Minibinder design against a MarR family regulator

The target is a DNA-binding transcriptional regulator of the MarR family, from Actinomycetes.

Target sequence: MLVTLGDNHLLVKGGRLPVVPSRSGPDRADRPDAQTYASSLAFLSSQIGARSAELFADRLSGLGMSPREFAVLSNLDNSRQPLNQQAIAEALGMHRNNVVALVDALEDKGWLRRHRASDDRRAFTLRPTAAGLRVLRRAHGIVADLDAVLAADLSDTQVTQLRNLLLDVAAHLGLAAGVHPHLAARRRR

Starting binder sequence: SEDELFDEFFDKFFDFLYKNIGKLTPEELTERAKKLMEEQLPDLDDEQRDFMEDQIKNKVSKQ

Co-folded model of the target and the binder:
């Protein structure tokens, strides 16, 4: 069933349907059709994902935060148990040396602190500081603002539909909820 | 300093949370965390209070 947009009704086999108004926009006439390579779901998701990651990193830099620092702080904030550097490395699929450098940078910024276990002075867990929690709250605002940029031409209903479809696809592909695939890919075989 | 007081509160809050998650209801966790906040941080301004309560709510709701 094809519905032509505008204020006219398009006759389809079996009866008339109301014509849904077309979305007006400067790039509407340049939209690739659904059967070309440029409209492939794999190609579109790759392009949108790369652009989203670029925008995110750029906006986080305004807070003095890298995407990997955001991932460490977010993982600490979401944890139901104390985490050490090894647990962070495993959760994020990162090499141990890279985690050590990130933890040092975050501690130098005053955003996390090493907390010694009282019964093992060589064992450290990591905890966000109040300053780290404040900057993480601002970083979550950047995520919300970025969603508004990505969905600027979509209605609230369309945003909800898009989100649900993306969650369904992510679940089918075995992607971890709330973890960037780049950071988590090394944990899976 | 003020940041030292906040960090001390969060250390006690994390210790309390990790010991009691799965043992207390979210409502009981929230009530005790707010009591701890009032005892440890009696002089919060409105913005600081909103931040602290938001942190408590977020940590408790994640269980």

All structures and binding changes described here are computed predictions, not experimental observations.

Design 1. Gln63Asn is expected to leave affinity essentially unchanged. The binder's last residue makes a backbone hydrogen bond to target Arg80 with either side chain, which probably explains why shortening it matters little. The starting design remains the running best.

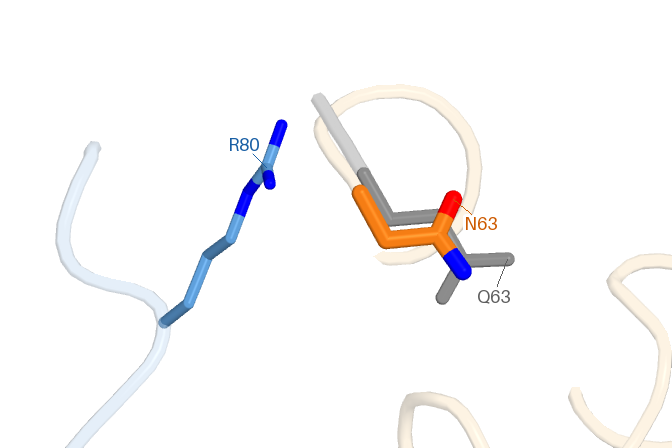
Gln63Asn beside target Arg80, with the old side chain in gray, the new one in orange and target residues in blue. Throughout, dashed lines are the polar contacts of just the one model drawn; a bond that most other predictions lack is treated as absent in the text.

Design 2. Phe51Tyr is expected to reduce affinity sharply. Phe51, in the binder's third helix, lies against Leu133, Arg134 and Arg137 on a target helix, whereas tyrosine keeps only the Arg137 contact. The added hydroxyl may be hard to accommodate among leucine and the nonpolar stems of the arginines. Phe51 stays.

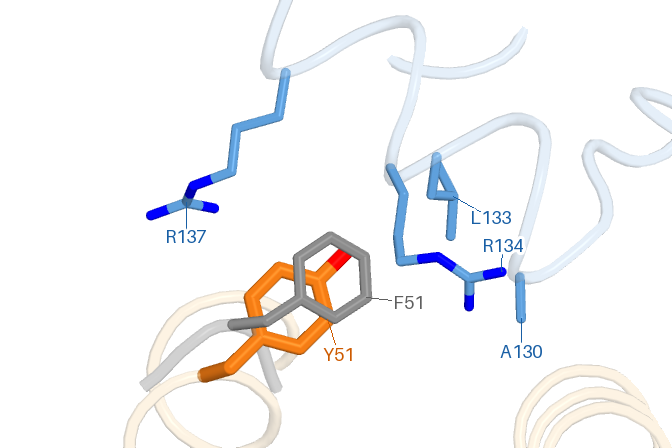
Phe51Tyr with target Ala130, Leu133, Arg134 and Arg137.

Design 3. With Phe14Gly + Ile21Val + Phe51Val, affinity is expected to fall steeply. In the running best, Phe14 rests against target Arg127 and Pro128, Ile21 touches Arg80, and Phe51 covers the patch around Leu133. The variant cannot be placed reliably on the target, so its contacts are unknown. Each substitution removes nonpolar bulk, but their effects cannot be separated, and none is kept.

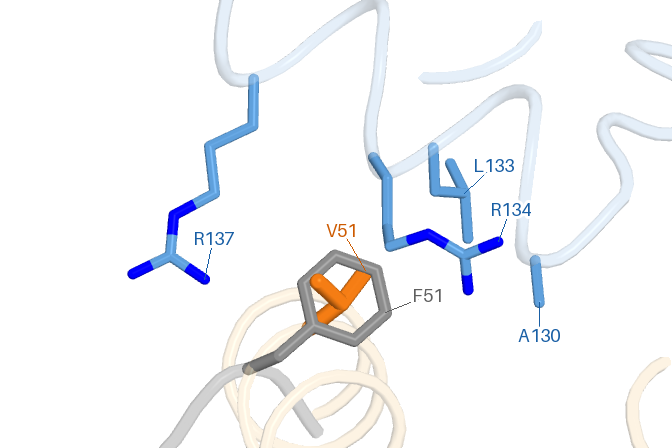
Phe51Val with target Ala130, Leu133, Arg134 and Arg137.

Design 4. Phe14Gln is expected to reduce affinity greatly. Glutamine at this first-helix position still reaches target Arg127 but loses Pro128, and binder Tyr18 and Ile21 both lose contact with Arg80. An aromatic ring probably suits the proline better than a flexible amide does, and may also steady the neighboring contacts. The substitution is dropped.

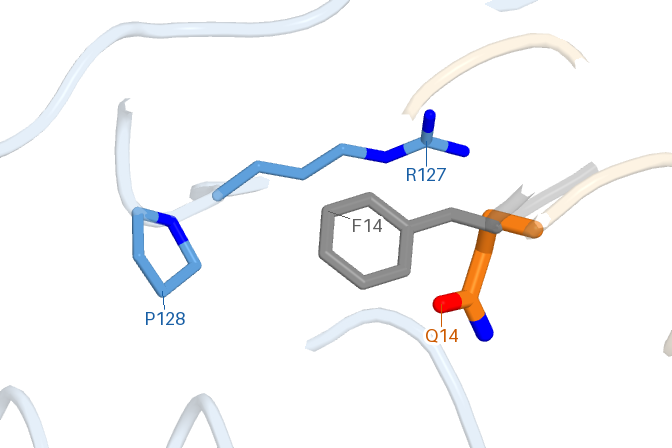
Phe14Gln with target Arg127 and Pro128.

Design 5. A large reduction in affinity is expected from Phe51Asn. The ring that met target Leu133, Arg134 and Arg137 gives way to a small polar amide, and no dependable binding arrangement emerges. Together with the tyrosine result, this suggests that the site needs a side chain that is both large and nonpolar. The running best is unchanged.

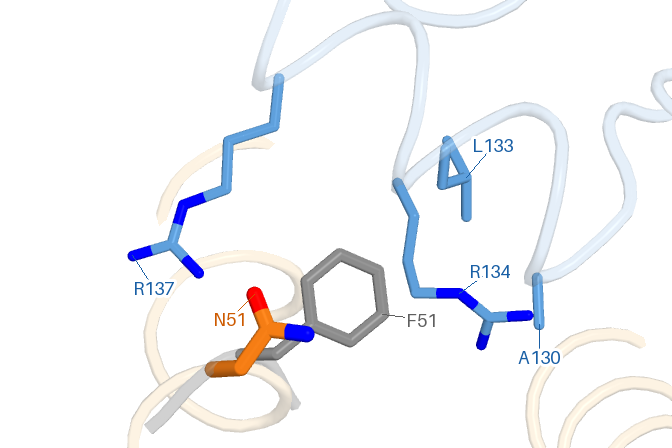
Phe51Asn, overlaid on the earlier design's pose, with target Ala130, Leu133, Arg134 and Arg137.

Design 6. Asp7Asn + Asp15Gln + Phe51Val is expected to reduce affinity heavily. In the binder's first helix, Asp7 forms a salt bridge with target Arg113, touches Thr129 and hydrogen bonds to the Ala130 backbone, while Asp15 pairs with Arg127. The variant neutralizes both acids and shrinks residue 51, and its position on the target is uncertain. Lost charge, lost bulk or both could be responsible, and the set is discarded.

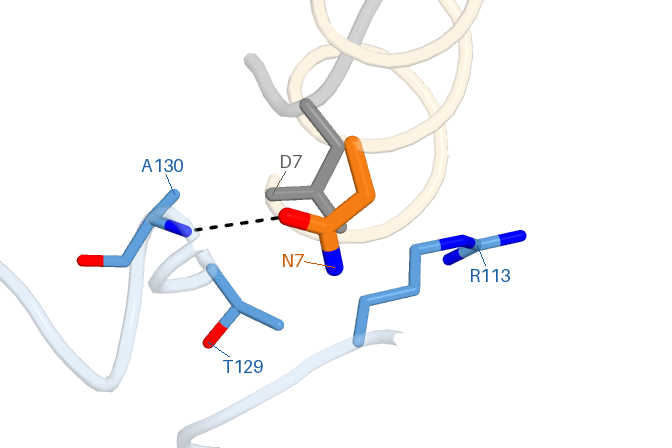
Asp7Asn with target Arg113, Thr129 and Ala130.

Design 7. Asp3Glu is expected to enhance affinity. Both acids, near the start of the binder's first helix, form a salt bridge with target Arg134. Elsewhere, binder Lys59 gains a hydrogen bond to the backbone of target Leu76. The extra methylene may let the charges pair while the binder settles more comfortably, though the contacts do not establish this. This design becomes the running best.

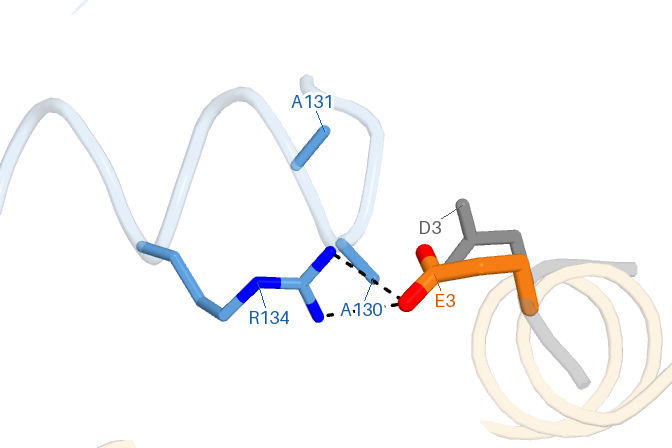
Asp3Glu with target Ala130, Ala131 and Arg134.

Design 8. For Phe6Tyr + Phe10Ile + Lys62Glu, affinity is expected to drop markedly. In the running best, binder Phe6 and Phe10 sit against target Ala130, Phe10 also meets Leu133, and Lys62 only grazes Asn78 and Arg80. The variant has no trustworthy placement. A hydroxyl beside a nonpolar patch, a β-branched residue in a helix and a new acid near target Asp77 are all plausible liabilities. None is tested alone or carried forward.

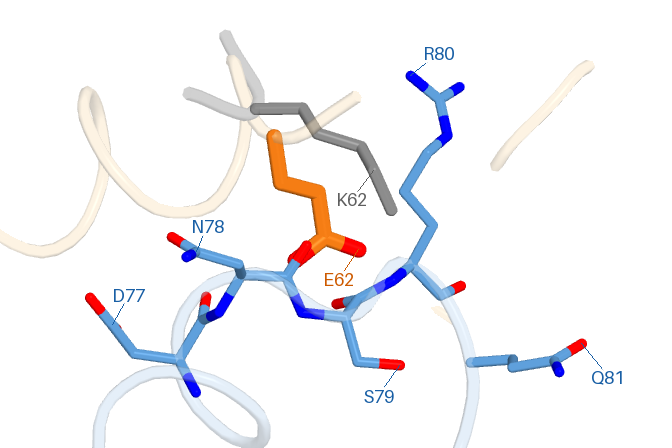
Lys62Glu, overlaid on the earlier design's pose, with target Asp77, Asn78, Ser79, Arg80 and Gln81.

Design 9. Tyr18Ser is expected to reduce affinity. Tyr18, late in the binder's first helix, lies along the target loop of Arg80, Gln81 and Pro82, where serine is apparently too short to hold any contact. Binder Ile21 also loses Arg80, and Lys59 loses its bond to Leu76. Lys62 gains hydrogen bonds involving Asp77 and Arg80, but these do not seem to compensate. Tyr18 is retained.

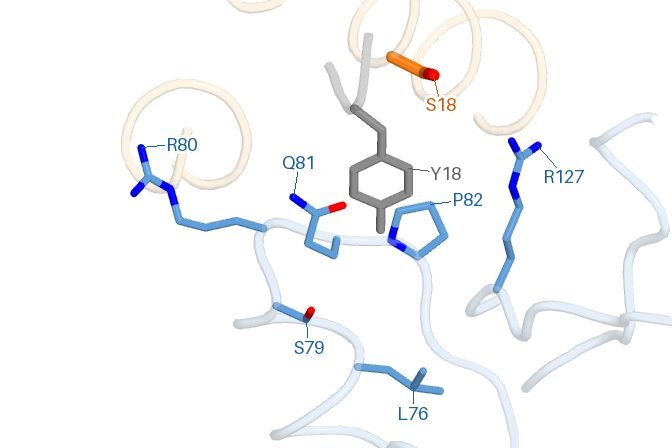
Tyr18Ser with target Leu76, Ser79, Arg80, Gln81, Pro82 and Arg127.

Design 10. Glu3Leu is expected to reduce affinity substantially. Leucine cannot form the salt bridge with target Arg134 and finds no lasting contact of its own. Binder Glu47 pairs with that arginine instead, yet this does not rescue the design, suggesting that it matters where the acid comes from. Glu3 stays.

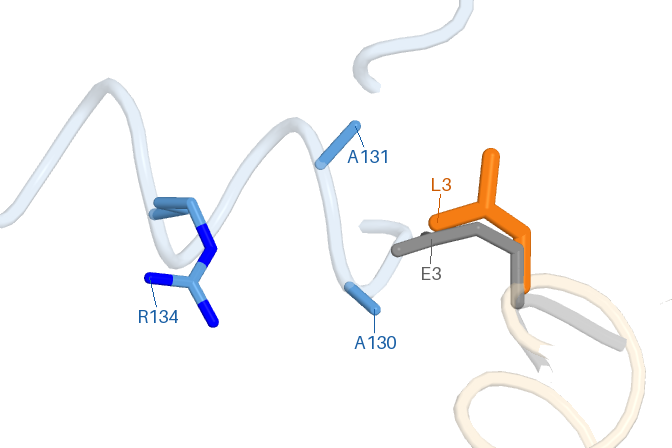
Glu3Leu with target Ala130, Ala131 and Arg134.

Design 11. Affinity is also expected to decline with Glu3Asn, though less than with leucine. The neutral amide loses the salt bridge to target Arg134 and makes no persistent contact. Since both acids hold this arginine and neither neutral residue does, negative charge appears to matter more than polarity alone. The running best keeps its glutamate.

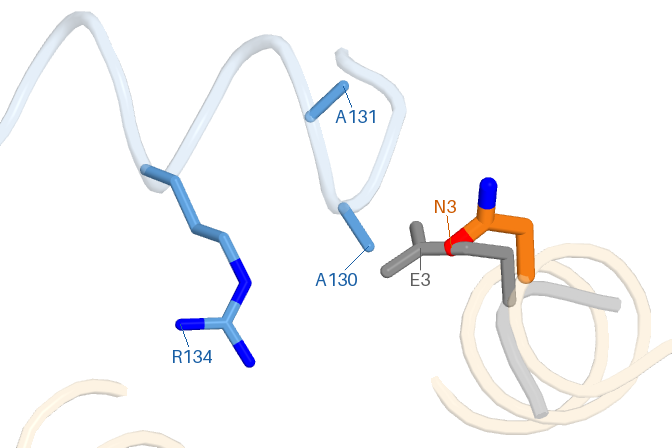
Glu3Asn with target Ala130, Ala131 and Arg134.

Design 12. Tyr18His + Phe51Tyr + Gln55Met is expected to reduce affinity severely. The original residues meet the target's Arg80 loop through Tyr18, and Leu133 through both Phe51 and Gln55. How the variant sits is unresolved. Phe51Tyr was very unfavorable alone and could account for the result, so little is learned about the histidine or methionine. All three are set aside.

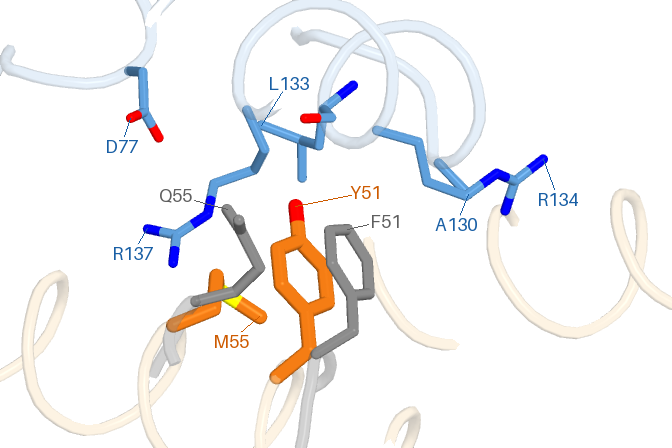
Phe51Tyr and Gln55Met with target Asp77, Ala130, Leu133, Arg134 and Arg137.

Design 13. A major loss of affinity is expected with Phe14Tyr + Tyr18Phe + Lys59Met. Both rings keep their target partners: Arg127 and Pro128 for residue 14, and Arg80 through Pro82 for residue 18. The clear change is in the binder's third helix, where Lys59 hydrogen bonds to the backbone of target Leu76, Asp77 and Ser79, while methionine makes no stable contact. Losing an amine suited to backbone carbonyls is a likely cause, although the ring substitutions may contribute. The set is not adopted.

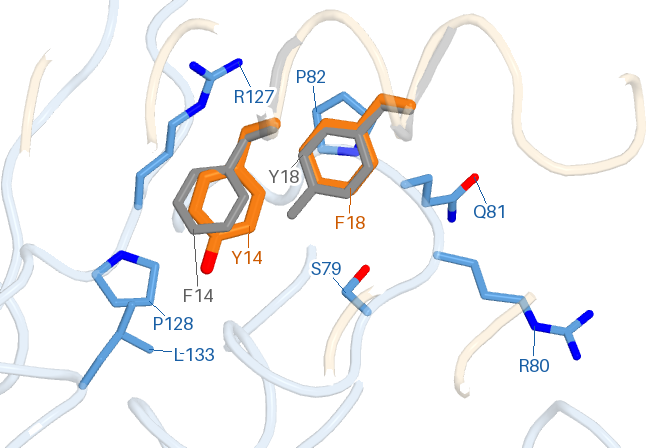
Tyr18Phe and Phe14Tyr, with the old binder overlaid on the new pose, beside target Ser79, Arg80, Gln81, Pro82, Arg127, Pro128 and Leu133.

Design 14. Phe10Leu + Phe14Tyr + Gln63Leu is expected to enhance affinity. Leu10 keeps target Ala130 and Leu133 and adds Thr129, while Tyr14 preserves the contacts with Arg127 and Pro128. Gln63 only brushes Asn78 in the running best, but Leu63 leans against Arg80 and makes a backbone hydrogen bond to it. Binder Ile21 loses Arg80, and Asp54 loses its salt bridge with Arg137. A closer nonpolar fit from the leucines may outweigh these losses, though no single substitution can be credited. All three enter the new running best.

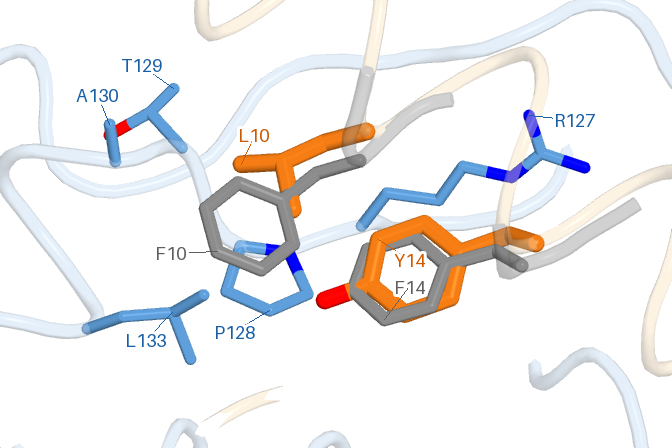
Phe10Leu and Phe14Tyr with target Arg127, Pro128, Thr129, Ala130 and Leu133.

Design 15. Asp7Asn + Lys19Glu + Asp45Thr is expected to reduce affinity strongly. Asn7 still touches target Arg113 and Thr129 and bonds to the Ala130 backbone, but loses the salt bridge and backbone hydrogen bond with Arg113. Binder Asp11 also loses its salt bridge with Arg127. Residues 19 and 45 have no sustained target contact before or after, which points to the lost charge at position 7 without excluding indirect effects. The running best stands.

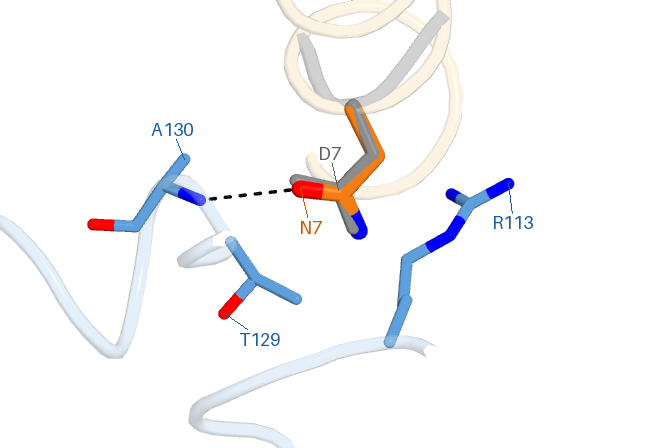
Asp7Asn with target Arg113, Thr129 and Ala130.

The best design overall is design 14, which carries Asp3Glu + Phe10Leu + Phe14Tyr + Gln63Leu. It is expected to have much higher affinity than the starting binder, and its interface is predicted with confidence.

Final binder sequence: SEEELFDEFLDKFYDFLYKNIGKLTPEELTERAKKLMEEQLPDLDDEQRDFMEDQIKNKVSKL

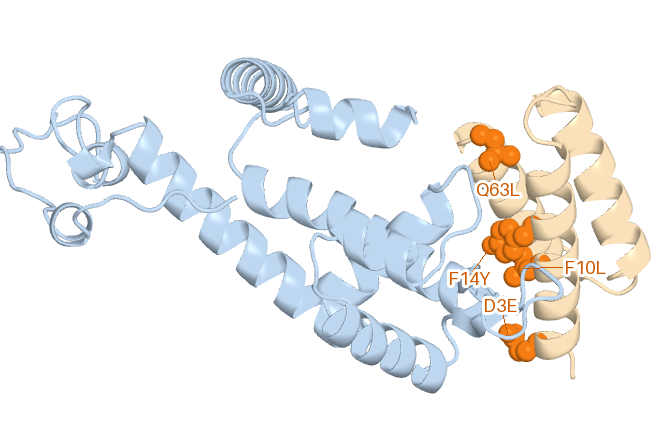
The final complex, with the target in pale blue, the binder in pale orange and side chains that differ from the start as orange spheres.

The predictions favor a binder whose first helix presents acids to the target's arginines. Position 3 does best with glutamate facing Arg134. Asp7, Asp11 and Asp15 pair with Arg113 and Arg127, although their individual contributions are not isolated.

Alongside these charges, the predictions favor nonpolar cover for Ala130 and Leu133, supplied by Phe6, Leu10 and Phe51, with phenylalanine preferred to every alternative tried at 51. Position 14 suits an aromatic ring against Arg127 and Pro128, and position 18 a large ring along the Arg80 loop. At the binder's far end, Lys59 appears valuable for bonding to the backbone of Leu76, Asp77 and Ser79, and leucine at 63 fits against Arg80.

The changes to avoid, on these predictions, are neutral residues at 3, small or polar side chains at 51, a flexible amide at 14 and a short side chain at 18. Removing the charge at 7 or the amine at 59 also looks risky, though that evidence comes only from combined substitutions.